Side-chain edits in a minibinder against an AD domain-containing protein

The surface this binder covered on its target, an AD domain-containing protein, consisted of an exposed strand edge, the side chains on either side of it, and some neighbouring loops and a short helix. The binder was a 77-residue miniprotein built from helices and strands. All structures and binding changes here were computed, so each outcome reflects how a model judged the interface and none is a measurement.

Target sequence: MDDMEHIVDPHFKEDPLYMKSLIGKEIEVKTVNKKAYKGFVYVIDPIFKTVVLHCNRKSESEYDTVIIMHHAIETLCVLSDEVNQWYLQTTKETVNSNITRKDSVKKWLQHMQINVAESGDILKVDDHLIILPPYELENCVSNNTIILERVRNILDQMPPDST

Starting binder: GLSIEELLKEMRKAFAEGSEEKFEKVMEEVKNLSPEEQEQFREEFYKYFGVLEIEISNGEVKIVVGNKEYTAEEFLQ

The predicted pose of the binder on its target:
Amino acid sequence: MDDMEHIVDPHFKEDPLYMKSLIGKEIEVKTVNKKAYKGFVYVIDPIFKTVVLHCNRKSESEYDTVIIMHHAIETLCVLSDEVNQWYLQTTKETVNSNITRKDSVKKWLQHMQINVAESGDILKVDDHLIILPPYELENCVSNNTIILERVRNILDQMPPDST
Amino acid sequence: GLSIEELLKEMRKAFAEGSEEKFEKVMEEVKNLSPEEQEQFREEFYKYFGVLEIEISNGEVKIVVGNKEYTAEEFLQ
Repeated sequence: MDDMEHIVDPHFKEDPLYMKSLIGKEIEVKTVNKKAYKGFVYVIDPIFKTVVLHCNRKSESEYDTVIIMHHAIETLCVLSDEVNQWYLQTTKETVNSNITRKDSVKKWLQHMQINVAESGDILKVDDHLIILPPYELENCVSNNTIILERVRNILDQMPPDST
Repeated sequence: GLSIEELLKEMRKAFAEGSEEKFEKVMEEVKNLSPEEQEQFREEFYKYFGVLEIEISNGEVKIVVGNKEYTAEEFLQ
């Protein structure tokens, strides 16, 4: 019973998007030494799958923190799919950061006299290259190596925003 | 970057301090390792420390190794 119930979902082990989706949700973790922790997910490290919980949270600043190593997890159960209010700002900040970064990258490329168009969340450069969220150097995709290197060099010259 | 041995030492410090931020920083450095080195780091970490969980309450750190609990000072001895 203790080995098989609520075994970590294979998607959890190999799916960093799923791990990010748990941020702010209430879960219960039972450990191999028979302790149980119920709390809100602060972060799950996608490489080592270390779980950081905020337990017994009474306010924005009053809570206990439990860091649970992956090998200590016997079971993990999601208690609610709702993101708790104290974590909603973190989620919105990530989305807003991507929106701000998209606009900044677009303006920078236009300043460098490069044709840039938006298609939803995608920036298209001269019909040869696309830039995907979060719009970093590694998010540039093109079959043309010369254009790829040119755009990456231009992005690397971009002045930092306030962050 | 840091060697695996150096990363393990930094991880031990992060556990003893109960620092979420330092833990995340060490994990970010581990991302720069090859997949094989990441697996070696994980195996050495488990073999060397045996830590299951870290509880942080009212500024106090409790580190659980197997069925035993240690203060930060005891863990660093």

In the starting model, binder L52, I54 and I56, in and just before the first strand, made backbone hydrogen bonds with target M69, I67 and T65, respectively. Binder E53 and E55 lay against target Y37, while the second and third helices gathered around target F48. Each mutant was made from the baseline, meaning the best design up to that point, and compared with it.

The first mutant, E53F, was predicted to perform worse against the target than the baseline. The glutamate in the binder's first strand had rested on target Y37 and I68 and hydrogen bonded to Y37. With phenylalanine, the binder could not be placed reliably. The ring could not have kept that bond and may have been too bulky, but there were no trustworthy contacts to confirm a cause.

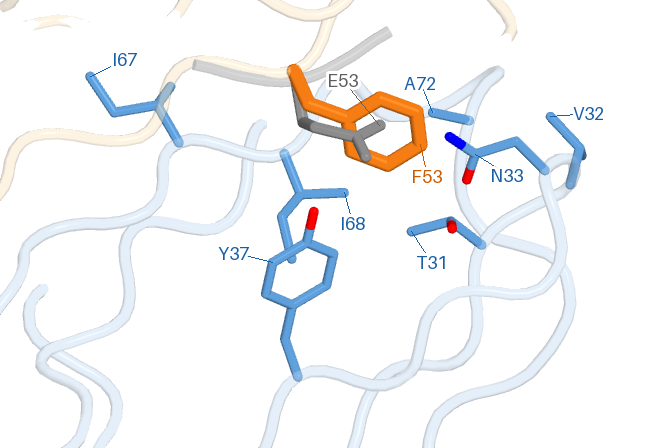
Binder edit E53F, with the old side chain in gray, the new one in orange, and target residues including T31, Y37 and I68 in blue. The close-ups each come from a single predicted structure, whose polar contacts are dashed; a bond that most other predictions lack is treated as absent in the text.

Pairing E24D with E53F was also expected to weaken the complex. Binder E24, in the second helix, had leaned on target Y42, and aspartate shortened its reach by a carbon. The modelled arrangement was again uncertain. Since E53F had been unfavorable alone, this said little about E24D.

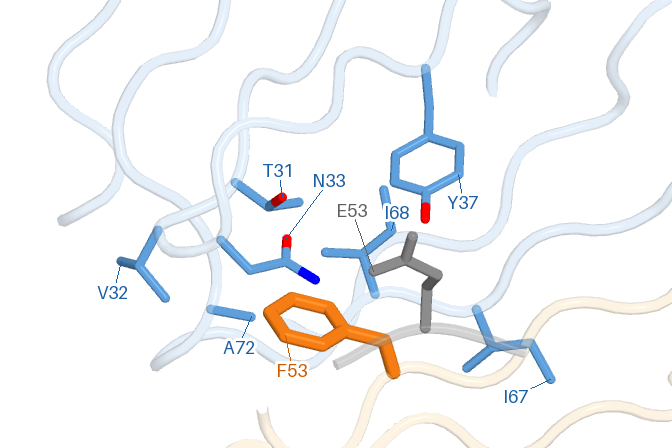
The E53F edit of the double mutant, near target T31, Y37, I68 and A72.

The binder carrying I54V and E69F underperformed the baseline in predicted binding. Binder I54 had paired through its backbone with target I67, and E69, in the third strand, had formed a salt bridge with target K35. Valine could in principle keep the pairing, whereas phenylalanine could not keep the salt bridge. Without a dependable structure or separate mutants, neither edit could be blamed alone.

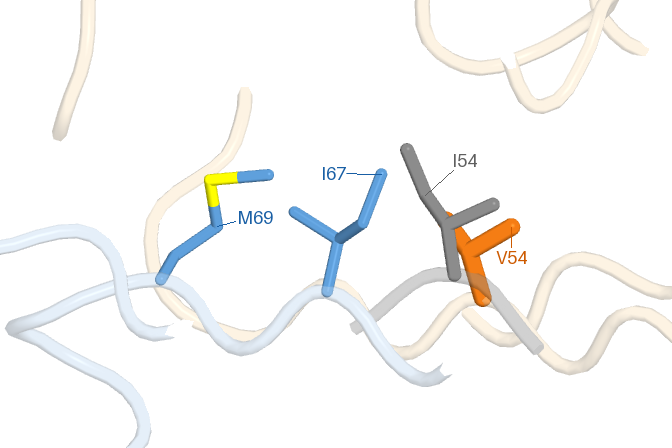
Binder edit I54V beside target I67 and M69.

With R42Y on the binder, predicted affinity decreased. The arginine, in the third helix, had lain against target F48, and the mutant had no well-defined placement. One possibility is that arginine's flexible chain fitted around that ring in a way the rigid tyrosine could not.

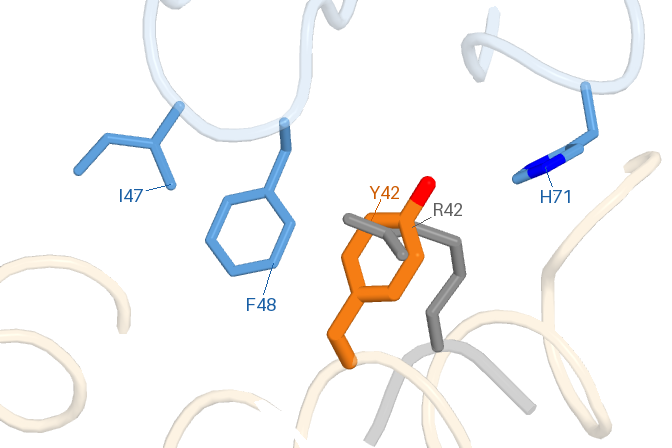
Binder edit R42Y with target I47, F48 and H71.

The computed effect of I54Q on binding was about neutral, and the baseline stayed. The backbone bond from this strand position to target I67 disappeared, the glutamine found no consistent partner, and the binder sat differently on the target. The tie therefore did not show that glutamine suited the original arrangement.

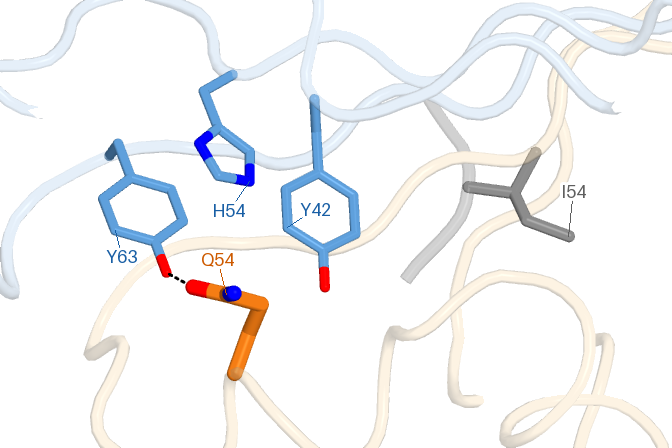
Binder edit I54Q, with the old binder superimposed on the new arrangement, near target Y42, H54 and Y63.

Against the target, the mutant with F23L and L52I was predicted to do worse than the baseline. Binder F23, in the second helix, had touched target T50, and loop residue L52 had contacted target V32 and A72 while pairing with M69. No reliable complex emerged. Losing the ring or adding a branch next to the paired backbone could each have mattered.

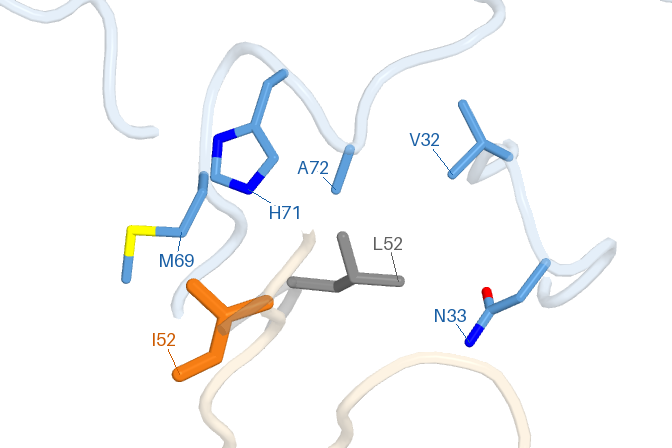
Binder edit L52I among target V32, M69, H71 and A72.

M27Q was expected to leave the strength of the complex about unchanged, and it was not kept. The methionine, in the second helix, had rested against target D45 and F48. Glutamine stayed on F48 and hydrogen bonded to D45, but binder E20 lost its hold on target H54 and T65. The gain and the loss may have offset each other.

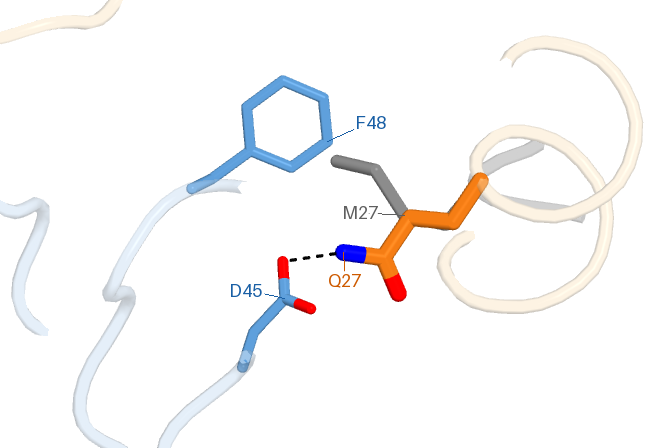
Binder edit M27Q next to target D45 and F48.

The binder carrying E53I far outperformed the baseline in predicted binding and became the new baseline. Isoleucine gave up the hydrogen bond to target Y37, but still lay against Y37 and I68 and now reached T31 and A72. Binder G50 also gained a backbone bond with target H71, while binder V30 left target F48. This largely nonpolar patch seemed to suit a compact, branched hydrophobe better than a carboxylate or a large ring.

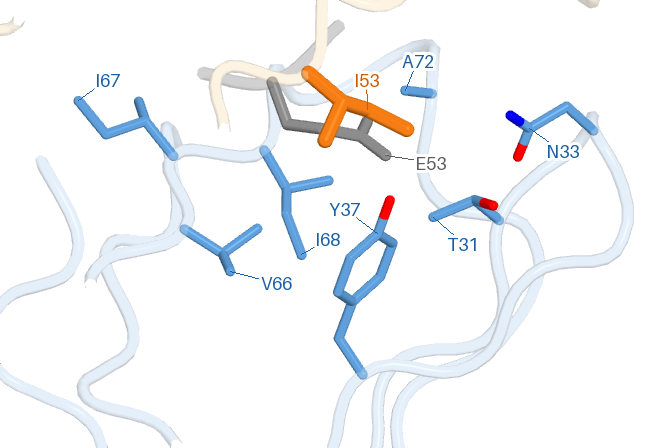
Binder edit E53I with target T31, Y37, I68 and A72.

With I53L on that new baseline, predicted affinity fell sharply. Leucine kept target Y37 and I68 but lost T31 and A72, and binder F45 and Y46 came away from target F48. Some starting contacts returned at binder V30, V51 and L52, without making up the difference. Because leucine and isoleucine are isomers, the result pointed to shape, probably the branch close to the backbone.

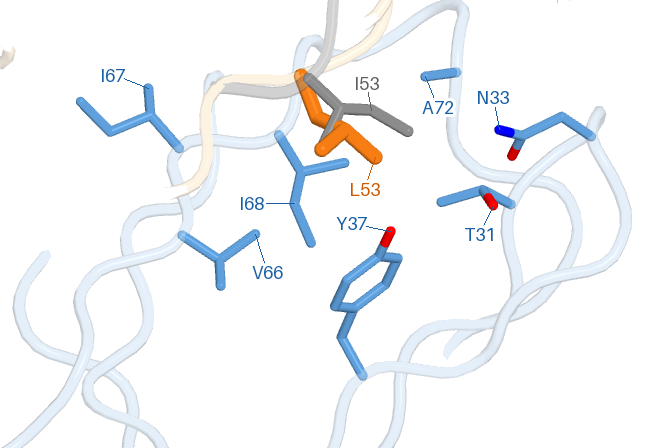
Binder edit I53L near target T31, Y37, I68 and A72.

The modelled effect of I56T was strongly unfavorable. Binder I56, in the first strand, had both paired with target T65 and nestled against it, and the mutant could not be positioned with confidence. Threonine retained the branching but was smaller and more polar, suggesting that the nonpolar bulk mattered.

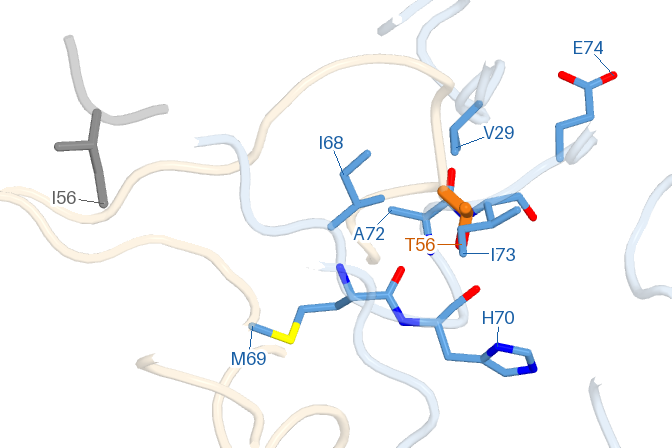
Binder edit I56T, drawn with target residues including I68, M69, H70 and I73.

Against the target, E20T was predicted to perform on par with the baseline, which remained in place. In this baseline, binder E20 in the second helix only grazed target Y42, V52, H54 and T65, and threonine merely brushed target I67. The acid apparently contributed little.

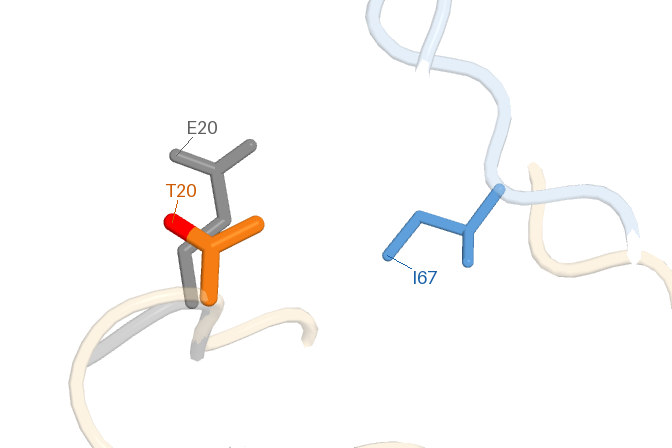
Binder edit E20T and target I67.

E20K was expected to weaken the complex greatly. Lysine kept only a glancing contact with target Y42, and the backbone bond between binder G50 and target H71 was lost. Since removing the negative charge had been tolerated, adding a positive one was the likelier problem, although these faint local contacts did not explain so large a drop.

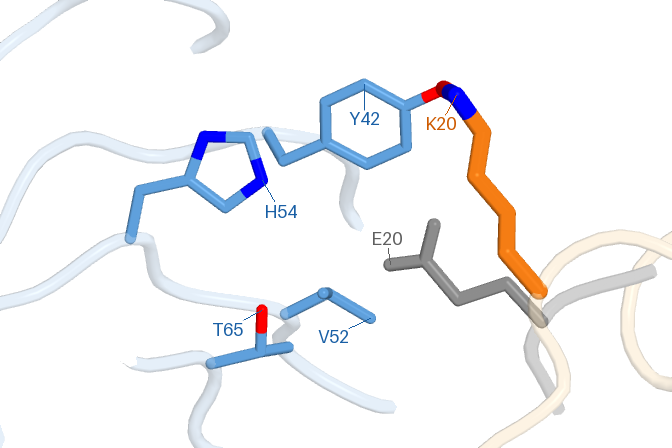
Binder edit E20K with target Y42, V52, H54 and T65.

The binder carrying I56F fell far short of the baseline in predicted binding. Where isoleucine had held the strand against target T65, phenylalanine gave no credible docked structure. Being hydrophobic was evidently insufficient, and the ring may have crowded the paired strands.

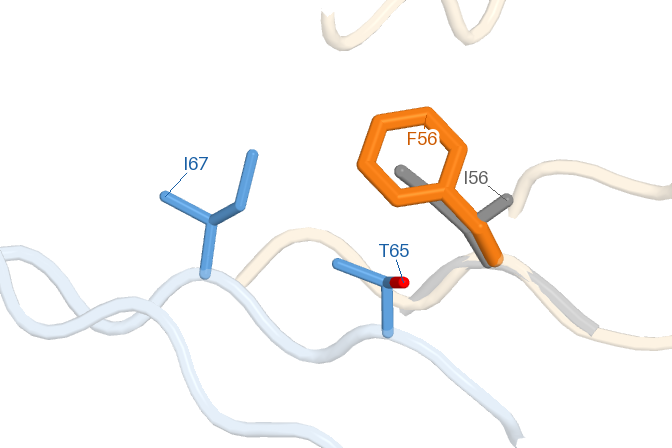
Binder edit I56F beside target T65 and I67.

With M27R and G50I together, computed affinity dropped steeply. Binder M27 had contacted target I47 and F48 in this baseline, whereas arginine made no lasting contact. Loop residue G50 had formed backbone bonds with target H71 and A72, whereas isoleucine only skimmed H71. Nearby contacts shifted too, with binder L52 meeting target V32 and N33 and binder I53 losing target A72. Both edited sites gave up interactions, so either could have been responsible.

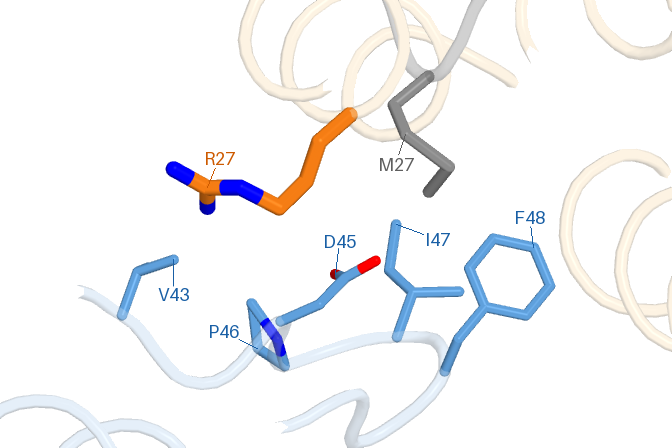
Binder edit M27R near target D45, I47 and F48.

The predicted effect of I54P was heavily unfavorable. Isoleucine had met target I67 through both backbone bonding and close packing, and the mutant's placement was unresolved. Proline has no amide hydrogen to donate and fits poorly within a regular strand, so disrupted pairing was a plausible cause.

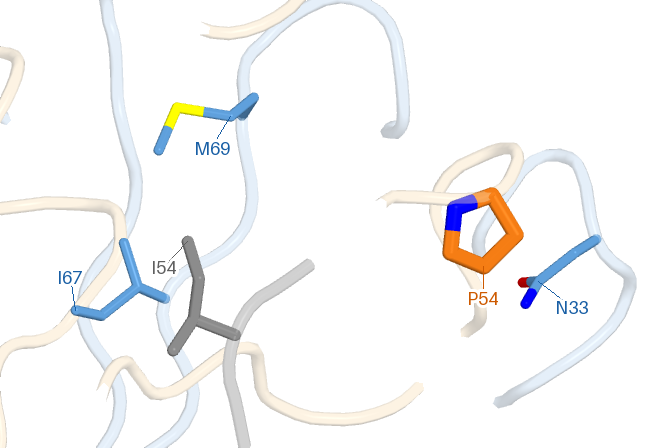
Binder edit I54P with target N33, I67 and M69.

Against the target, I56Y was modelled as performing far worse than the baseline. The isoleucine's contacts with target T65 gave way to an unreliable arrangement. As with phenylalanine, the ring was probably a poor fit at this strand position, and adding a hydroxyl brought no rescue.

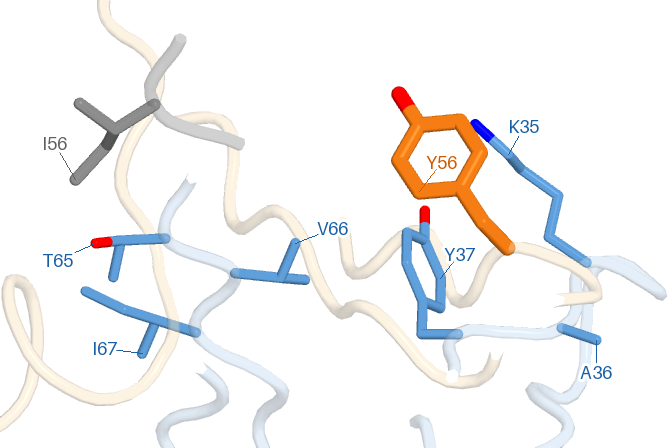
Binder edit I56Y among target Y37, T65, V66 and I67.

F41L was expected to strengthen the complex, and it joined E53I in the baseline. Both the old and new side chains, in the third helix, lay against target F48. With leucine, binder M11 also reached F48 and binder V30 met target I47. The smaller residue may have let the helices settle more closely around that target loop.

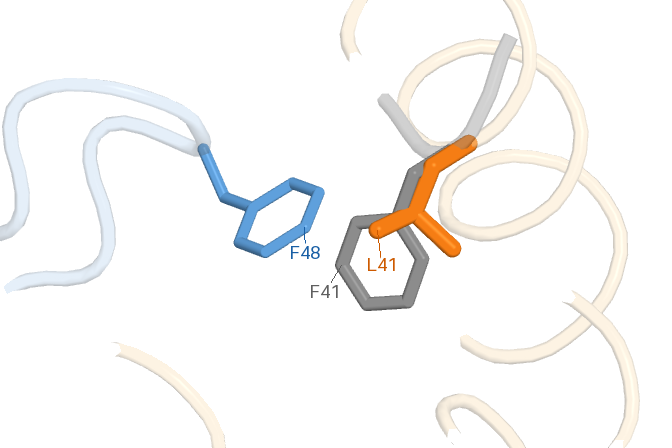
Binder edit F41L next to target F48.

The binder carrying E20M and F23Y, both in the second helix, beat the baseline in predicted binding, and both edits were carried forward. In the F41L baseline, binder E20 had touched target Y42 and hydrogen bonded to H54 and T65. Methionine instead lay on target Y42 and V52, a reasonable match for a flexible nonpolar chain. Binder Y23 only brushed target D45 and T50, much as F23 had brushed T50. Elsewhere, binder F15 gained target I67 and binder F49 gained target M69. Neither edit was tested alone, so the credit belonged to the pair.

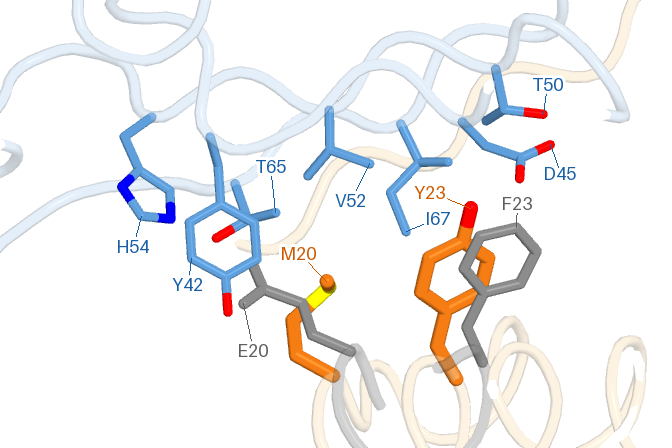
Binder edits E20M and F23Y with target residues including Y42, D45, T50 and V52.

With L52K and V64A on the binder, predicted affinity decreased greatly. Loop residue L52 had paired with target M69 and rested against it, while V64, in the second strand, had scarcely reached target N33. The mutant had no dependable binding geometry. A charge beside target M69 could have been costly, as could a smaller side chain within the binder's fold, and the two were not separated.

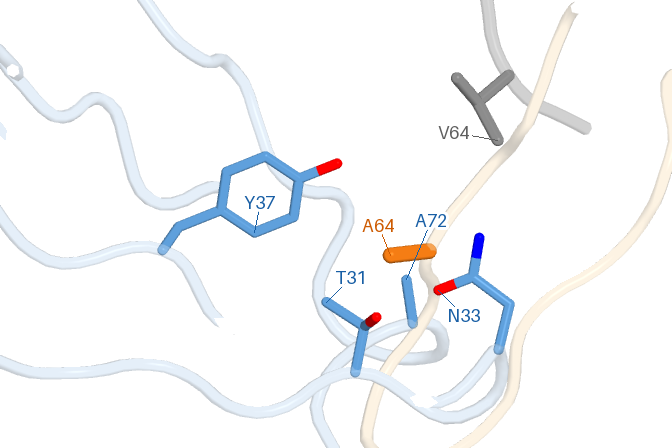
Binder edit V64A, drawn with target T31, N33, Y37 and A72.

The best design overall carried E20M, F23Y, F41L and E53I. It was predicted to bind far better than the starting binder, with a confidently modelled interface.

Final binder: GLSIEELLKEMRKAFAEGSMEKYEKVMEEVKNLSPEEQEQLREEFYKYFGVLIIEISNGEVKIVVGNKEYTAEEFLQ

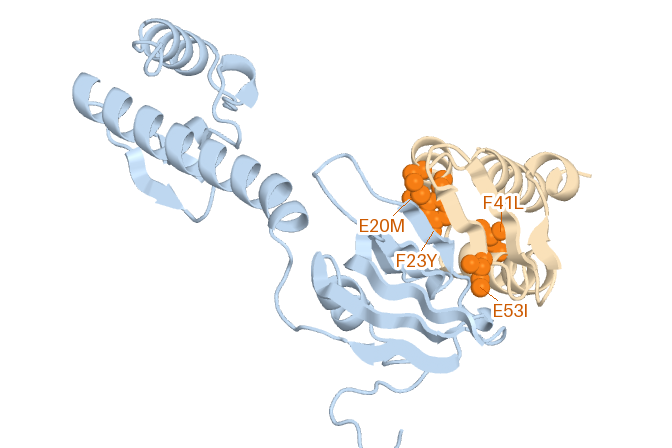
The whole final complex, with the target in pale blue, the binder in pale orange, and the side chains changed by E20M, F23Y, F41L and E53I as orange spheres.

Taken together, the predictions favored a binder that paired its backbone with target T65, I67 and M69 through I56, I54 and L52. The clearest side-chain preference was for isoleucine at binder position 53, against target T31, Y37, I68 and A72, where glutamate, phenylalanine and even leucine did less well. Position 56 likewise favored isoleucine over threonine or an aromatic ring. Polar contacts from binder E55 to target K35 and Y37, and from binder S57 to target D64, accompanied this strand but were never tested by edits.

Beyond the strand, the predictions favored a mostly nonpolar cradle for target I47 and F48, with leucine at binder position 41 and M27, R42, F45 and Y46 retained. They also favored binder M20, over target Y42 and V52, in combination with Y23. Other single edits to avoid were lysine at binder position 20, tyrosine at 42 and proline at 54. Binder G50 and L52 looked worth preserving as well, though that evidence came only from double mutants.